The target was the CBM39 domain of the beta-1,3-glucan-binding protein from Hyphantria cunea.

Target sequence: YQVPQVTVQALKPRGFKASIPDSPSVSLFVFQGNINRAISKSDIGTISGEILKAKDGRWTFEDPNVELKVGDVVNYYVVVVSNRGGYIKDNLSFTVSALED

Starting nanobody, numbered sequentially rather than by an antibody scheme: EVQLVESGGGLVQPGGSLTLSCAASGFTGDRMIMAWYRQAPGKKRELVAGIIGLVITFYMDSVKGRFTISRDNAKNSVYLQMNSLRAEDTAVYYCATFELVDDDDPDGPPEELWGQGTLVTVSS

Backbone model:
């Protein structure tokens, strides 16, 4: 198992989403990120959440209160638990180029 | 050999409390998830609560505010405090550990470990 590409969106007027496709073996999706600051794998980010069930074919973390602007960088890591073990994908970044509806 | 031993299950009335414990022999660290799953008769096993390393805790929605997970690294143990128990919490509770690896690790994670389970019955 490899962690899928994380789909990340900055929303207007505020909000943030991160998601991965569902797989039968996945039981947990964790997102931890910081805005314009580094994050390490042992940190709790200012954008943080744990998703225990998939919806509509995806594991989606959403924070409707996060305010982002064009030029912001979200540095993050994710953890995915499958029936084969726990996987970290770190050193990820997302640069906000536009806000989406 | 690494083993997980659950204890603390039993029969309790609705509104009551139990503390489950899971003792792990062999390893601890911040690169591990320790978690509780439960399975009621005729239902799928579901993730109830867990802890990643020492600080990141998570809970299924139906137990938030009622259950608390904690970890004692010195004893290689994790605890699930269950309060305000309901009939729907009746299940066999399993402790599991998942060692965390980077997703590009060529060896991958070691096999997960599961306990034997402890029965919790919430009934009048």
């Amino acid at each position: 198992y490899q962690v899928p590409q994380v789909t990340v969106q900055a929303l207007k007027p505020r909000g943030f989403k991160a998601s991965i496709p569902d797989s039968p073996s996945v039981s947990l999706f964790v997102f931890q990120g910081n805005i314009n600051r580094a994050i390490s794998k042992s940190d709790i980010g200012t954008i943080s959440g744990e998703i225990l069930k998939a919806k509509d074919g995806r594991w989606t973390f959403e924070d409707p209160n996060v305010e982002l602007k064009v030029g912001d960088v979200v540095n993050y890591y994710v953890v995915v638990v499958s029936n084969r073990g726990g996987y970290i994908k770190d050193n990820l970044s997302f640069t906000v180029s536009a806000l989406e509806d | 050999e690494v083993q997980l031993v659950e204890s603390g299950g039993g029969l309790v009335q609705p509104g009551g409390s139990l503390t489950l414990s899971c003792a792990a022999s062999g390893f601890t660290g911040d690169r591990m998830i320790m978690a509780w799953y439960r399975q009621a008769p005729g239902k799928k096993r579901e993730l109830v609560a867990g802890i990643i390393g020492l600080v990141i805790t998570f809970y299924m929605d139906s137990v938030k505010g009622r259950f608390t997970i904690s970890r004692d690294n010195a004893k290689n143990s994790v605890y699930l405090q269950m309060n305000s128990l309901r009939a729907e919490d009746t299940a066999v509770y399993y402790c599991a550990t998942f060692e965390l690896v980077d997703d590009d690790d060529p060896d991958g994670p070691p096999e997960e470990l599961w306990g034997q389970g402890t029965l919790v019955t919430v009934s009048s």

All structures and binding changes described here were computed by a model rather than measured.

## Variant 1: positions 101, 102 and 103

Together, Val101→Lys, Asp102→Met and Asp103→Val in the binder's CDR3 were predicted to be binding-neutral. Position 101 stopped packing against target Tyr87, while position 102 shed both a salt bridge to target Lys41 and a potentially repulsive approach to Asp90. The main-chain hydrogen bonds to target Gly86 and Ile88 survived, which may explain the tolerance. The starting design remained the parent.

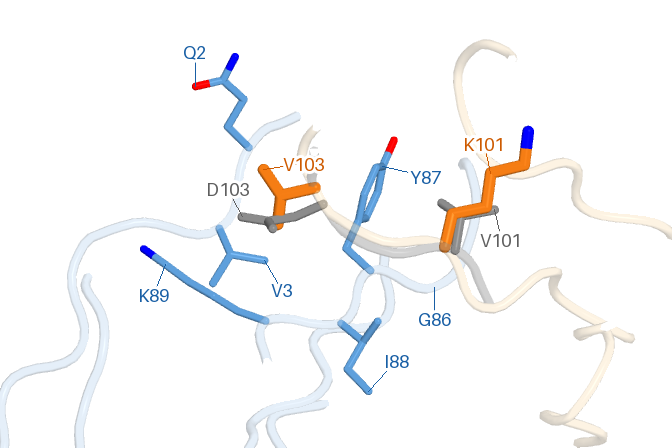
Asp103→Val and Val101→Lys, with old side chains gray, new ones orange, and target residues including Val3, Tyr87 and Ile88 blue. Throughout, dashed lines are the polar contacts of just the one model drawn; a bond that most other predictions lack is treated as absent in the text.

## Variant 2: positions 102, 103 and 109

Carrying Asp102→Thr, Asp103→Tyr and Pro109→Gln in CDR3, the binder was predicted to bind worse than the parent. The original residues had contacted target Val3, Lys41, Gly85 and Tyr87 through Lys89. None of the replacements could be placed reliably, so the set was dropped without a structural explanation.

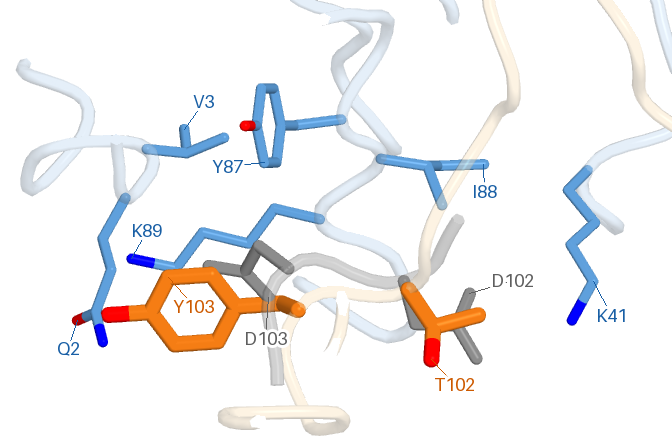
Asp103→Tyr and Asp102→Thr, shown with target Val3, Lys41, Tyr87 and Lys89.

## Variant 3: positions 98, 109 and 112

The sequence containing Phe98→Tyr, Pro109→Arg and Glu112→Asp in CDR3 bound about as tightly as the parent in the model and was not retained. Tyr98 preserved the packing against target Val81 and Gly85. Arg109 gave up proline's contacts with target Gly85 and Tyr87 and brought a positive charge near Arg84, perhaps offset by a new salt bridge from binder Asp107 to that arginine.

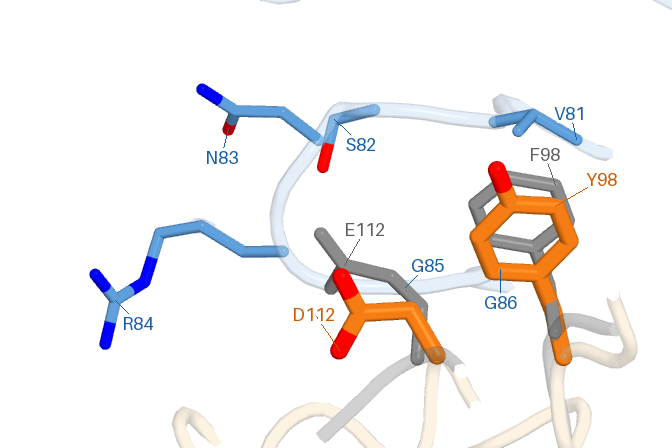
Phe98→Tyr and Glu112→Asp beside target Val81 through Gly86.

## Variant 4: position 100

For Leu100→Ile in CDR3, the model expected binding to rise. Leucine had rested against target Gly86 alone, whereas isoleucine also reached Ile88, and binder Glu99 gained a main-chain hydrogen bond to Gly86. Beta-branched residues favor extended conformations, so isoleucine plausibly improved pairing with this target strand. The variant became the parent.

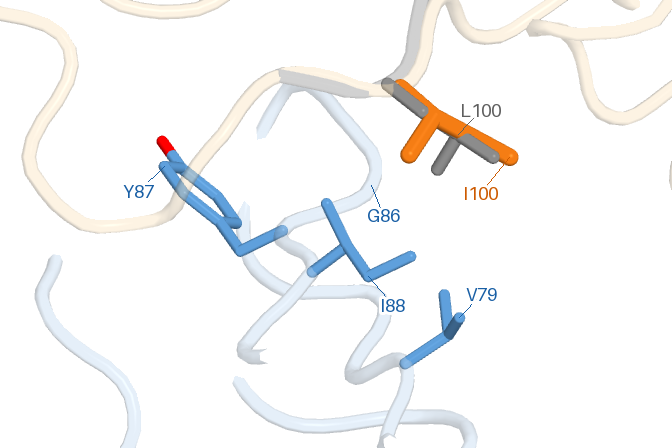
Leu100→Ile with target Val79, Gly86, Tyr87 and Ile88.

## Variant 5: positions 31, 103 and 111

Arg31→Tyr in CDR1, with Asp103→Ser and Glu111→Tyr in CDR3, was a predicted gain for binding. Arg31 had lacked a stable partner, but the tyrosine lay against target Lys41, Ser42 and Ile88. Ser103 kept aspartate's hydrogen bonds to the target backbone at Val3 and Ile88, and Tyr111 made no lasting contact. The new aromatic packing may have outweighed the loss of the salt bridge from binder Asp102 to target Lys41, although no substitution was tested alone. All three were carried forward.

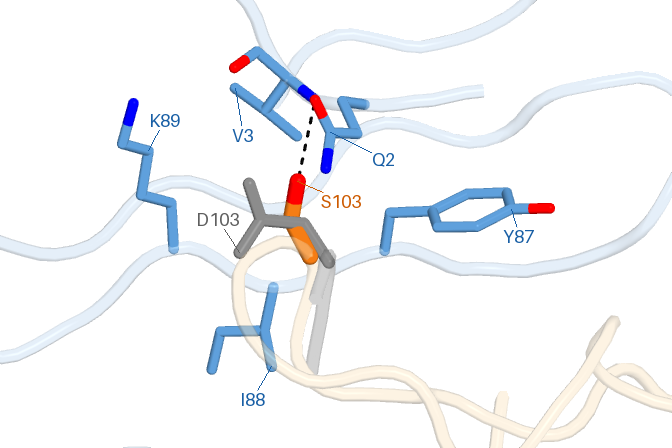
Asp103→Ser with target Gln2, Val3 and Tyr87 through Lys89.

## Variant 6: position 103

With Ser103→Met, the binder was expected to bind far worse than the parent. Serine's hydrogen bonds to target Val3 and Ile88 both disappeared, and methionine only grazed Tyr1 and Tyr87. The long side chain probably could not be accommodated without displacing this end of the paired CDR3 segment. Serine was kept.

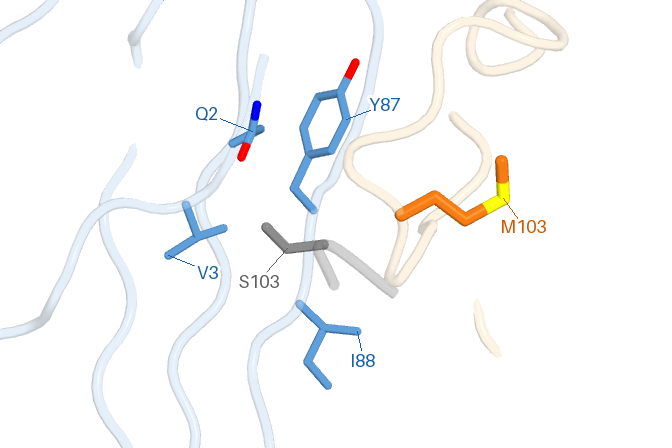
Ser103→Met with target Gln2, Val3, Tyr87 and Ile88.

## Variant 7: position 33

The sequence containing Ile33→Leu in CDR1 bound with essentially unchanged tightness in the prediction. Isoleucine had only brushed target Val79, Val81 and Gly86, whereas leucine settled against Val81. This closer hydrophobic contact brought no evident advantage, and the parent stood.

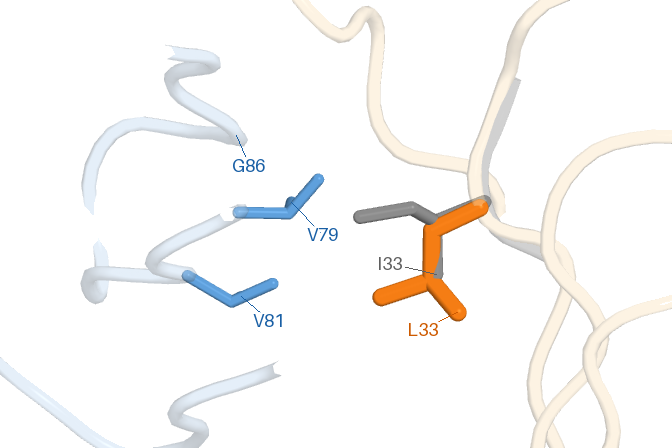
Ile33→Leu near target Val79, Val81 and Gly86.

## Variant 8: position 101

For Val101→Ser in CDR3, the model expected binding to fall. Serine maintained the main-chain hydrogen bonds to target Gly86 and Ile88 but lost valine's packing against Tyr87, and binder Ser103 lost its bond to target Val3. Nonpolar contact with the ring may therefore matter, although its loss had been tolerated amid the other changes of variant 1. Valine stayed.

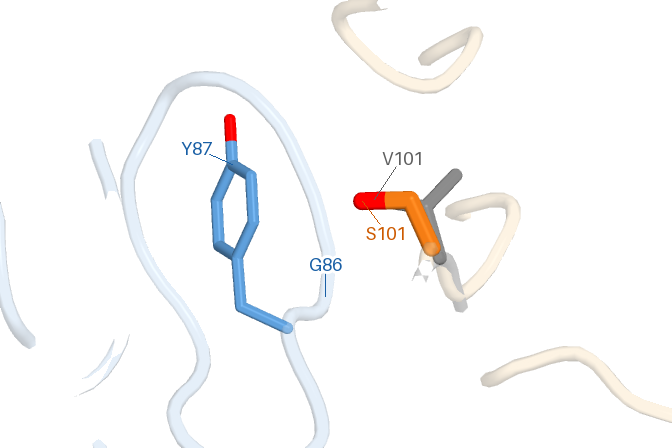
Val101→Ser beside target Gly86 and Tyr87.

## Variant 9: positions 34 and 58

Met34→Arg in CDR1 with Phe58→Val in CDR2 was a large gain for predicted binding. Neither residue at position 34 engaged the target consistently. Valine retained phenylalanine's contacts with target Leu28, Glu50 and Leu52, and binder Ile52 now reached Leu28 too. A smaller side chain may have let CDR2 fit this largely hydrophobic patch better, but an indirect effect of Arg34 could not be excluded. Both substitutions entered the parent.

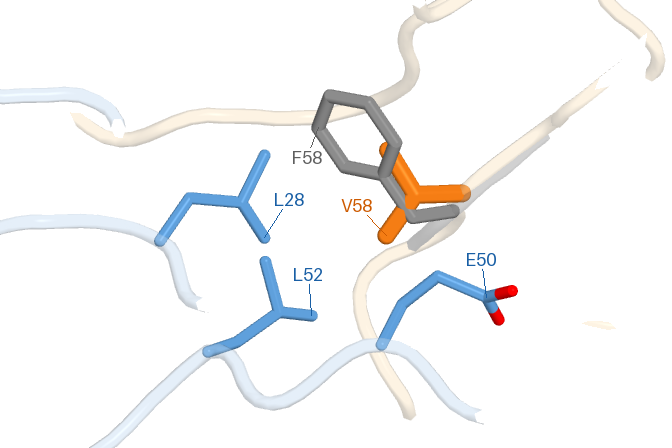
Phe58→Val against target Leu28, Glu50 and Leu52.

## Variant 10: positions 98 and 101

Carrying Phe98→Tyr and Val101→Asn, the binder bound far worse than the parent in the model, and the pair was discarded. Both CDR3 positions kept their contacts, which thus explained little, though binder Tyr31 lost a hydrogen bond to target Lys41. The tolerance of Tyr98 in variant 3 cast suspicion on asparagine, a polar residue and poor strand former, but that comparison involved a different background.

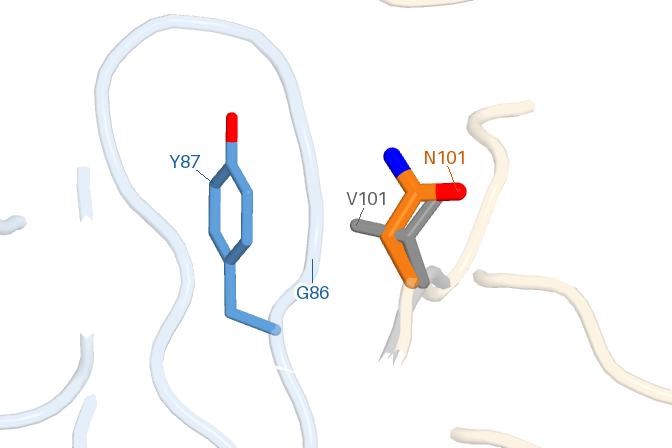
Val101→Asn beside target Gly86 and Tyr87.

## Variant 11: positions 58 and 110

The sequence containing Val58→Lys in CDR2 and Pro110→Leu in CDR3 was predicted to bind much more loosely. Lysine formed a salt bridge with target Glu50 but left Leu28, as did binder Ile52. Leu110 kept proline's contacts with target Gly85 and Tyr87 and added Arg84. Lost hydrophobic packing, a more flexible loop, or both may have outweighed these additions, and neither substitution was kept.

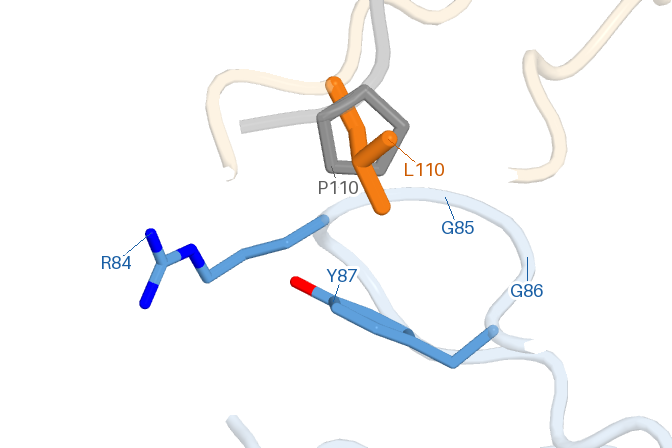
Pro110→Leu with target Arg84 through Tyr87.

## Variant 12: positions 103 and 110

For Ser103→Val with Pro110→Tyr in CDR3, binding was expected to fall. Valine touched target Lys89 but, lacking a hydroxyl, lost the hydrogen bond to Val3. Tyr110 bonded to the target backbone from Asn83 to Gly85 while abandoning Tyr87. The added hydrogen bonds apparently did not replace what serine and proline had provided, and the parent was retained.

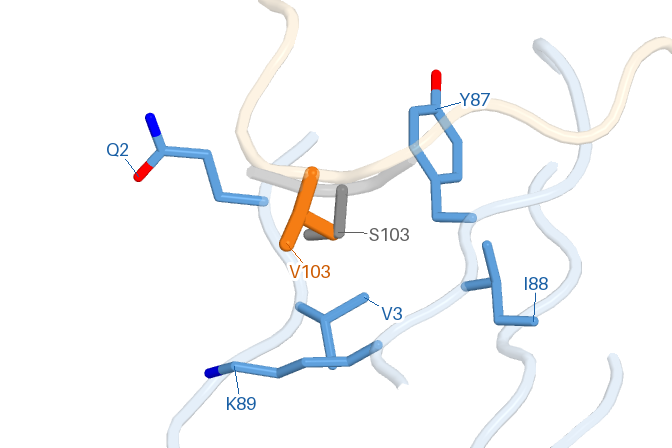
Ser103→Val with target Gln2, Val3 and Tyr87 through Lys89.

## Variant 13: positions 56, 58 and 102

Ile56→Val and Val58→Met in CDR2, combined with Asp102→Trp in CDR3, amounted to a large predicted loss. The shorter Val56 held target Gln32 but no longer reached Ile44 or Glu50, and Met58 exchanged target Leu52 for Val30. Trp102 added packing against target Lys41, Ile88 and Asp90. A disturbed CDR2 fit was one plausible cause, though the three effects could not be separated. None was adopted.

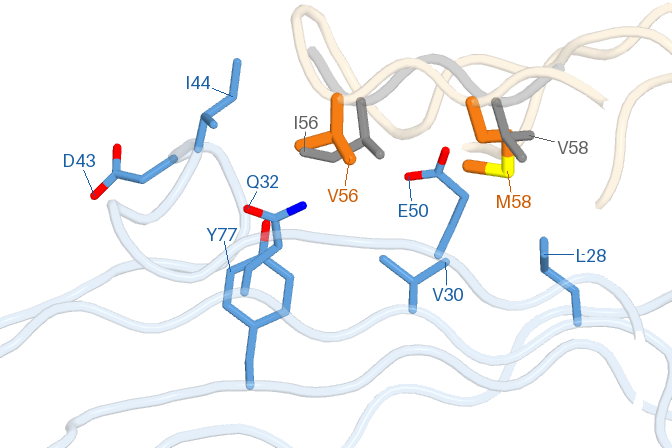
Ile56→Val and Val58→Met with target residues including Leu28, Val30, Gln32, Ile44 and Glu50.

## Variant 14: position 112

Carrying Glu112→Ala in CDR3, the binder was modelled as binding slightly better than the parent. Alanine still lay against target Arg84 but forfeited the salt bridge to it, while the binder's framework Tyr37 gained a hydrogen bond to target Ser27. Salt bridges often barely repay the cost of desolvation, which may be why this one was dispensable. The variant became the parent.

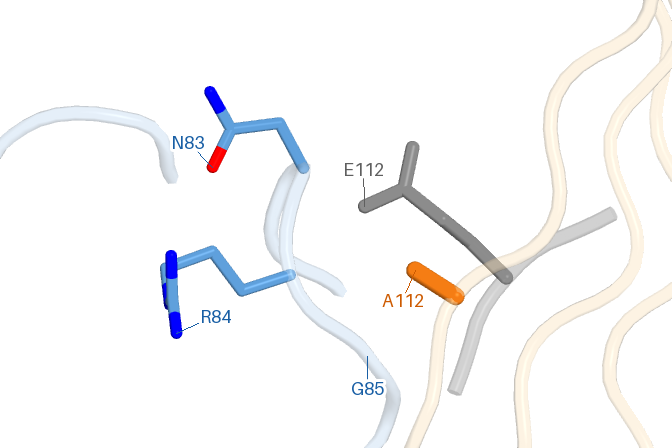
Glu112→Ala beside target Asn83, Arg84 and Gly85.

## Variant 15: positions 33, 103 and 108

The sequence containing Ile33→Leu in CDR1, with Ser103→Ala and Gly108→Ala in CDR3, bound more loosely in the model and was set aside. Leu33 added contact with target Leu28, and position 108 remained without a stable partner. Ala103 kept the main-chain bond to target Ile88 but lost the hydrogen bond to Val3. Since Leu33 had earlier been neutral, the missing hydroxyl or reduced loop freedom at position 108 seemed the likelier cause.

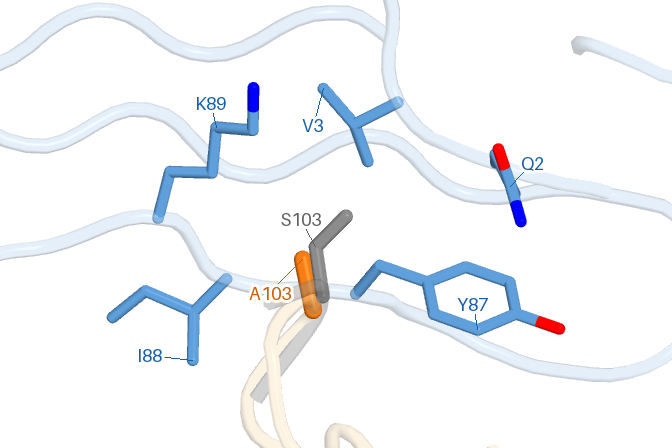
Ser103→Ala with target Gln2, Val3 and Tyr87 through Lys89.

## Variant 16: position 33

For Ile33→Phe, the model expected binding to hold. The ring kept this CDR1 position's contact with target Val81 and extended to Leu28, while binder Ile52 moved from target Leu28 to Val30. Packing seemed to be redistributed rather than improved, and isoleucine stayed.

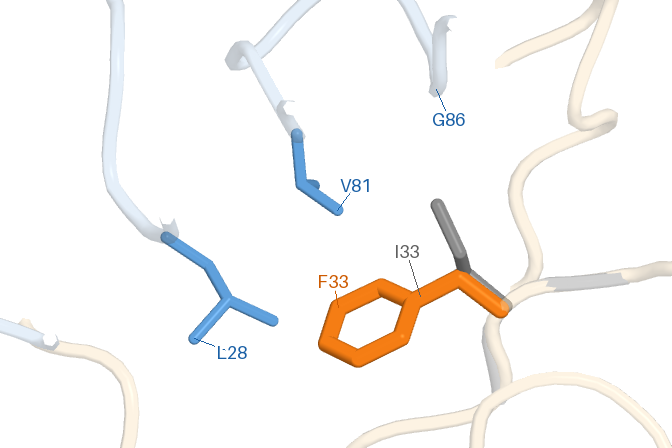
Ile33→Phe with target Leu28, Val81 and Gly86.

## Variant 17: position 98

Phe98→Ile in CDR3 was a slight loss for computed binding. Isoleucine preserved contact with target Val81 and Gly85 but fell short of Asn83, suggesting that the broader ring covered this surface a little better. Phenylalanine was retained.

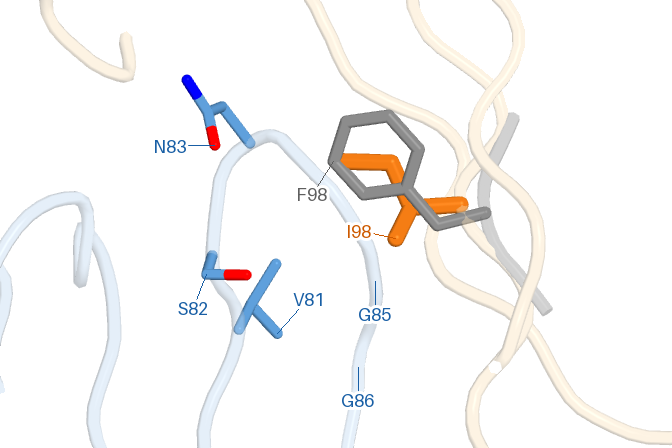
Phe98→Ile with target residues including Val81, Asn83 and Gly85.

## Variant 18: position 100

With Ile100→Met in CDR3, the binder was predicted to bind worse than the parent. Methionine kept the contacts with target Gly86 and Ile88 and added Val79, but binder Tyr31 lost its packing against Ile88. Like leucine, methionine lacks a beta branch, supporting the inference that shape mattered more here than reach. The substitution was not kept.

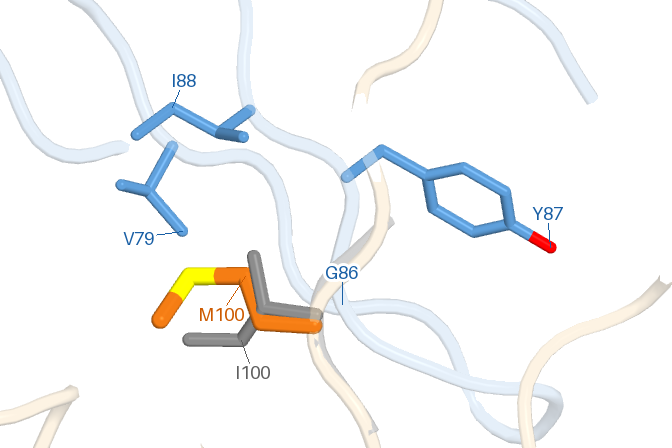
Ile100→Met with target Val79, Gly86, Tyr87 and Ile88.

## The resulting design and the target's preferences

The best design overall was variant 14, predicted to bind far better than the starting nanobody through a confidently modelled interface. It combined Arg31→Tyr, Met34→Arg, Phe58→Val, Leu100→Ile, Asp103→Ser, Glu111→Tyr and Glu112→Ala.

Final sequence: EVQLVESGGGLVQPGGSLTLSCAASGFTGDYMIRAWYRQAPGKKRELVAGIIGLVITVYMDSVKGRFTISRDNAKNSVYLQMNSLRAEDTAVYYCATFEIVDSDDPDGPPYALWGQGTLVTVSS

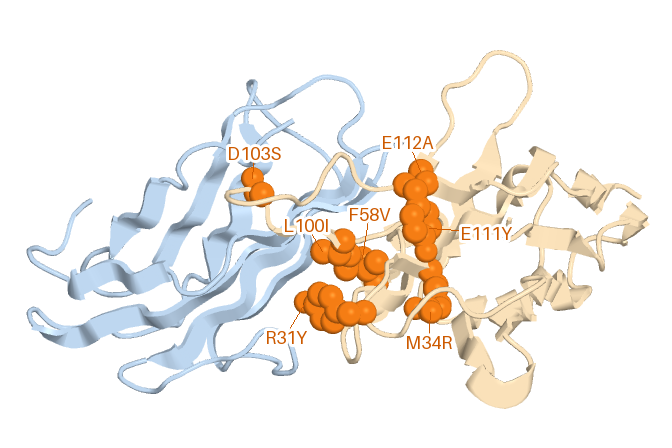
The final complex, with the target pale blue, the binder pale orange and side chains that differ from the start as orange spheres.

The predictions favored a CDR3 whose backbone paired with the target strand at Gly86 and Ile88. Along that binder segment they preferred beta-branched hydrophobic residues, Ile100 and Val101, and a small polar Ser103 able to bond to the backbone of target Val3. Nearby, phenylalanine was marginally preferred to isoleucine at binder position 98, Pro110 covered target Gly85 and Tyr87, and binder position 112 needed no charge.

A second, hydrophobic contact joined binder Leu47, Ile52, Val55, Ile56 and Val58 to the target surface around Leu28, Ile44 and Leu52. Compact valine at binder position 58 and tyrosine at 31, against target Lys41 and Ile88, both belonged to favored combinations, while position 33 accepted isoleucine, leucine or phenylalanine.

The predictions disfavored methionine at binder positions 100 and 103 and serine at 101. Less certainly, because the changes came in groups, they argued against lysine or methionine at 58, shortening Ile56 and replacing Pro110. Extra salt bridges or hydrogen bonds did not rescue variants that disturbed these fitted contacts.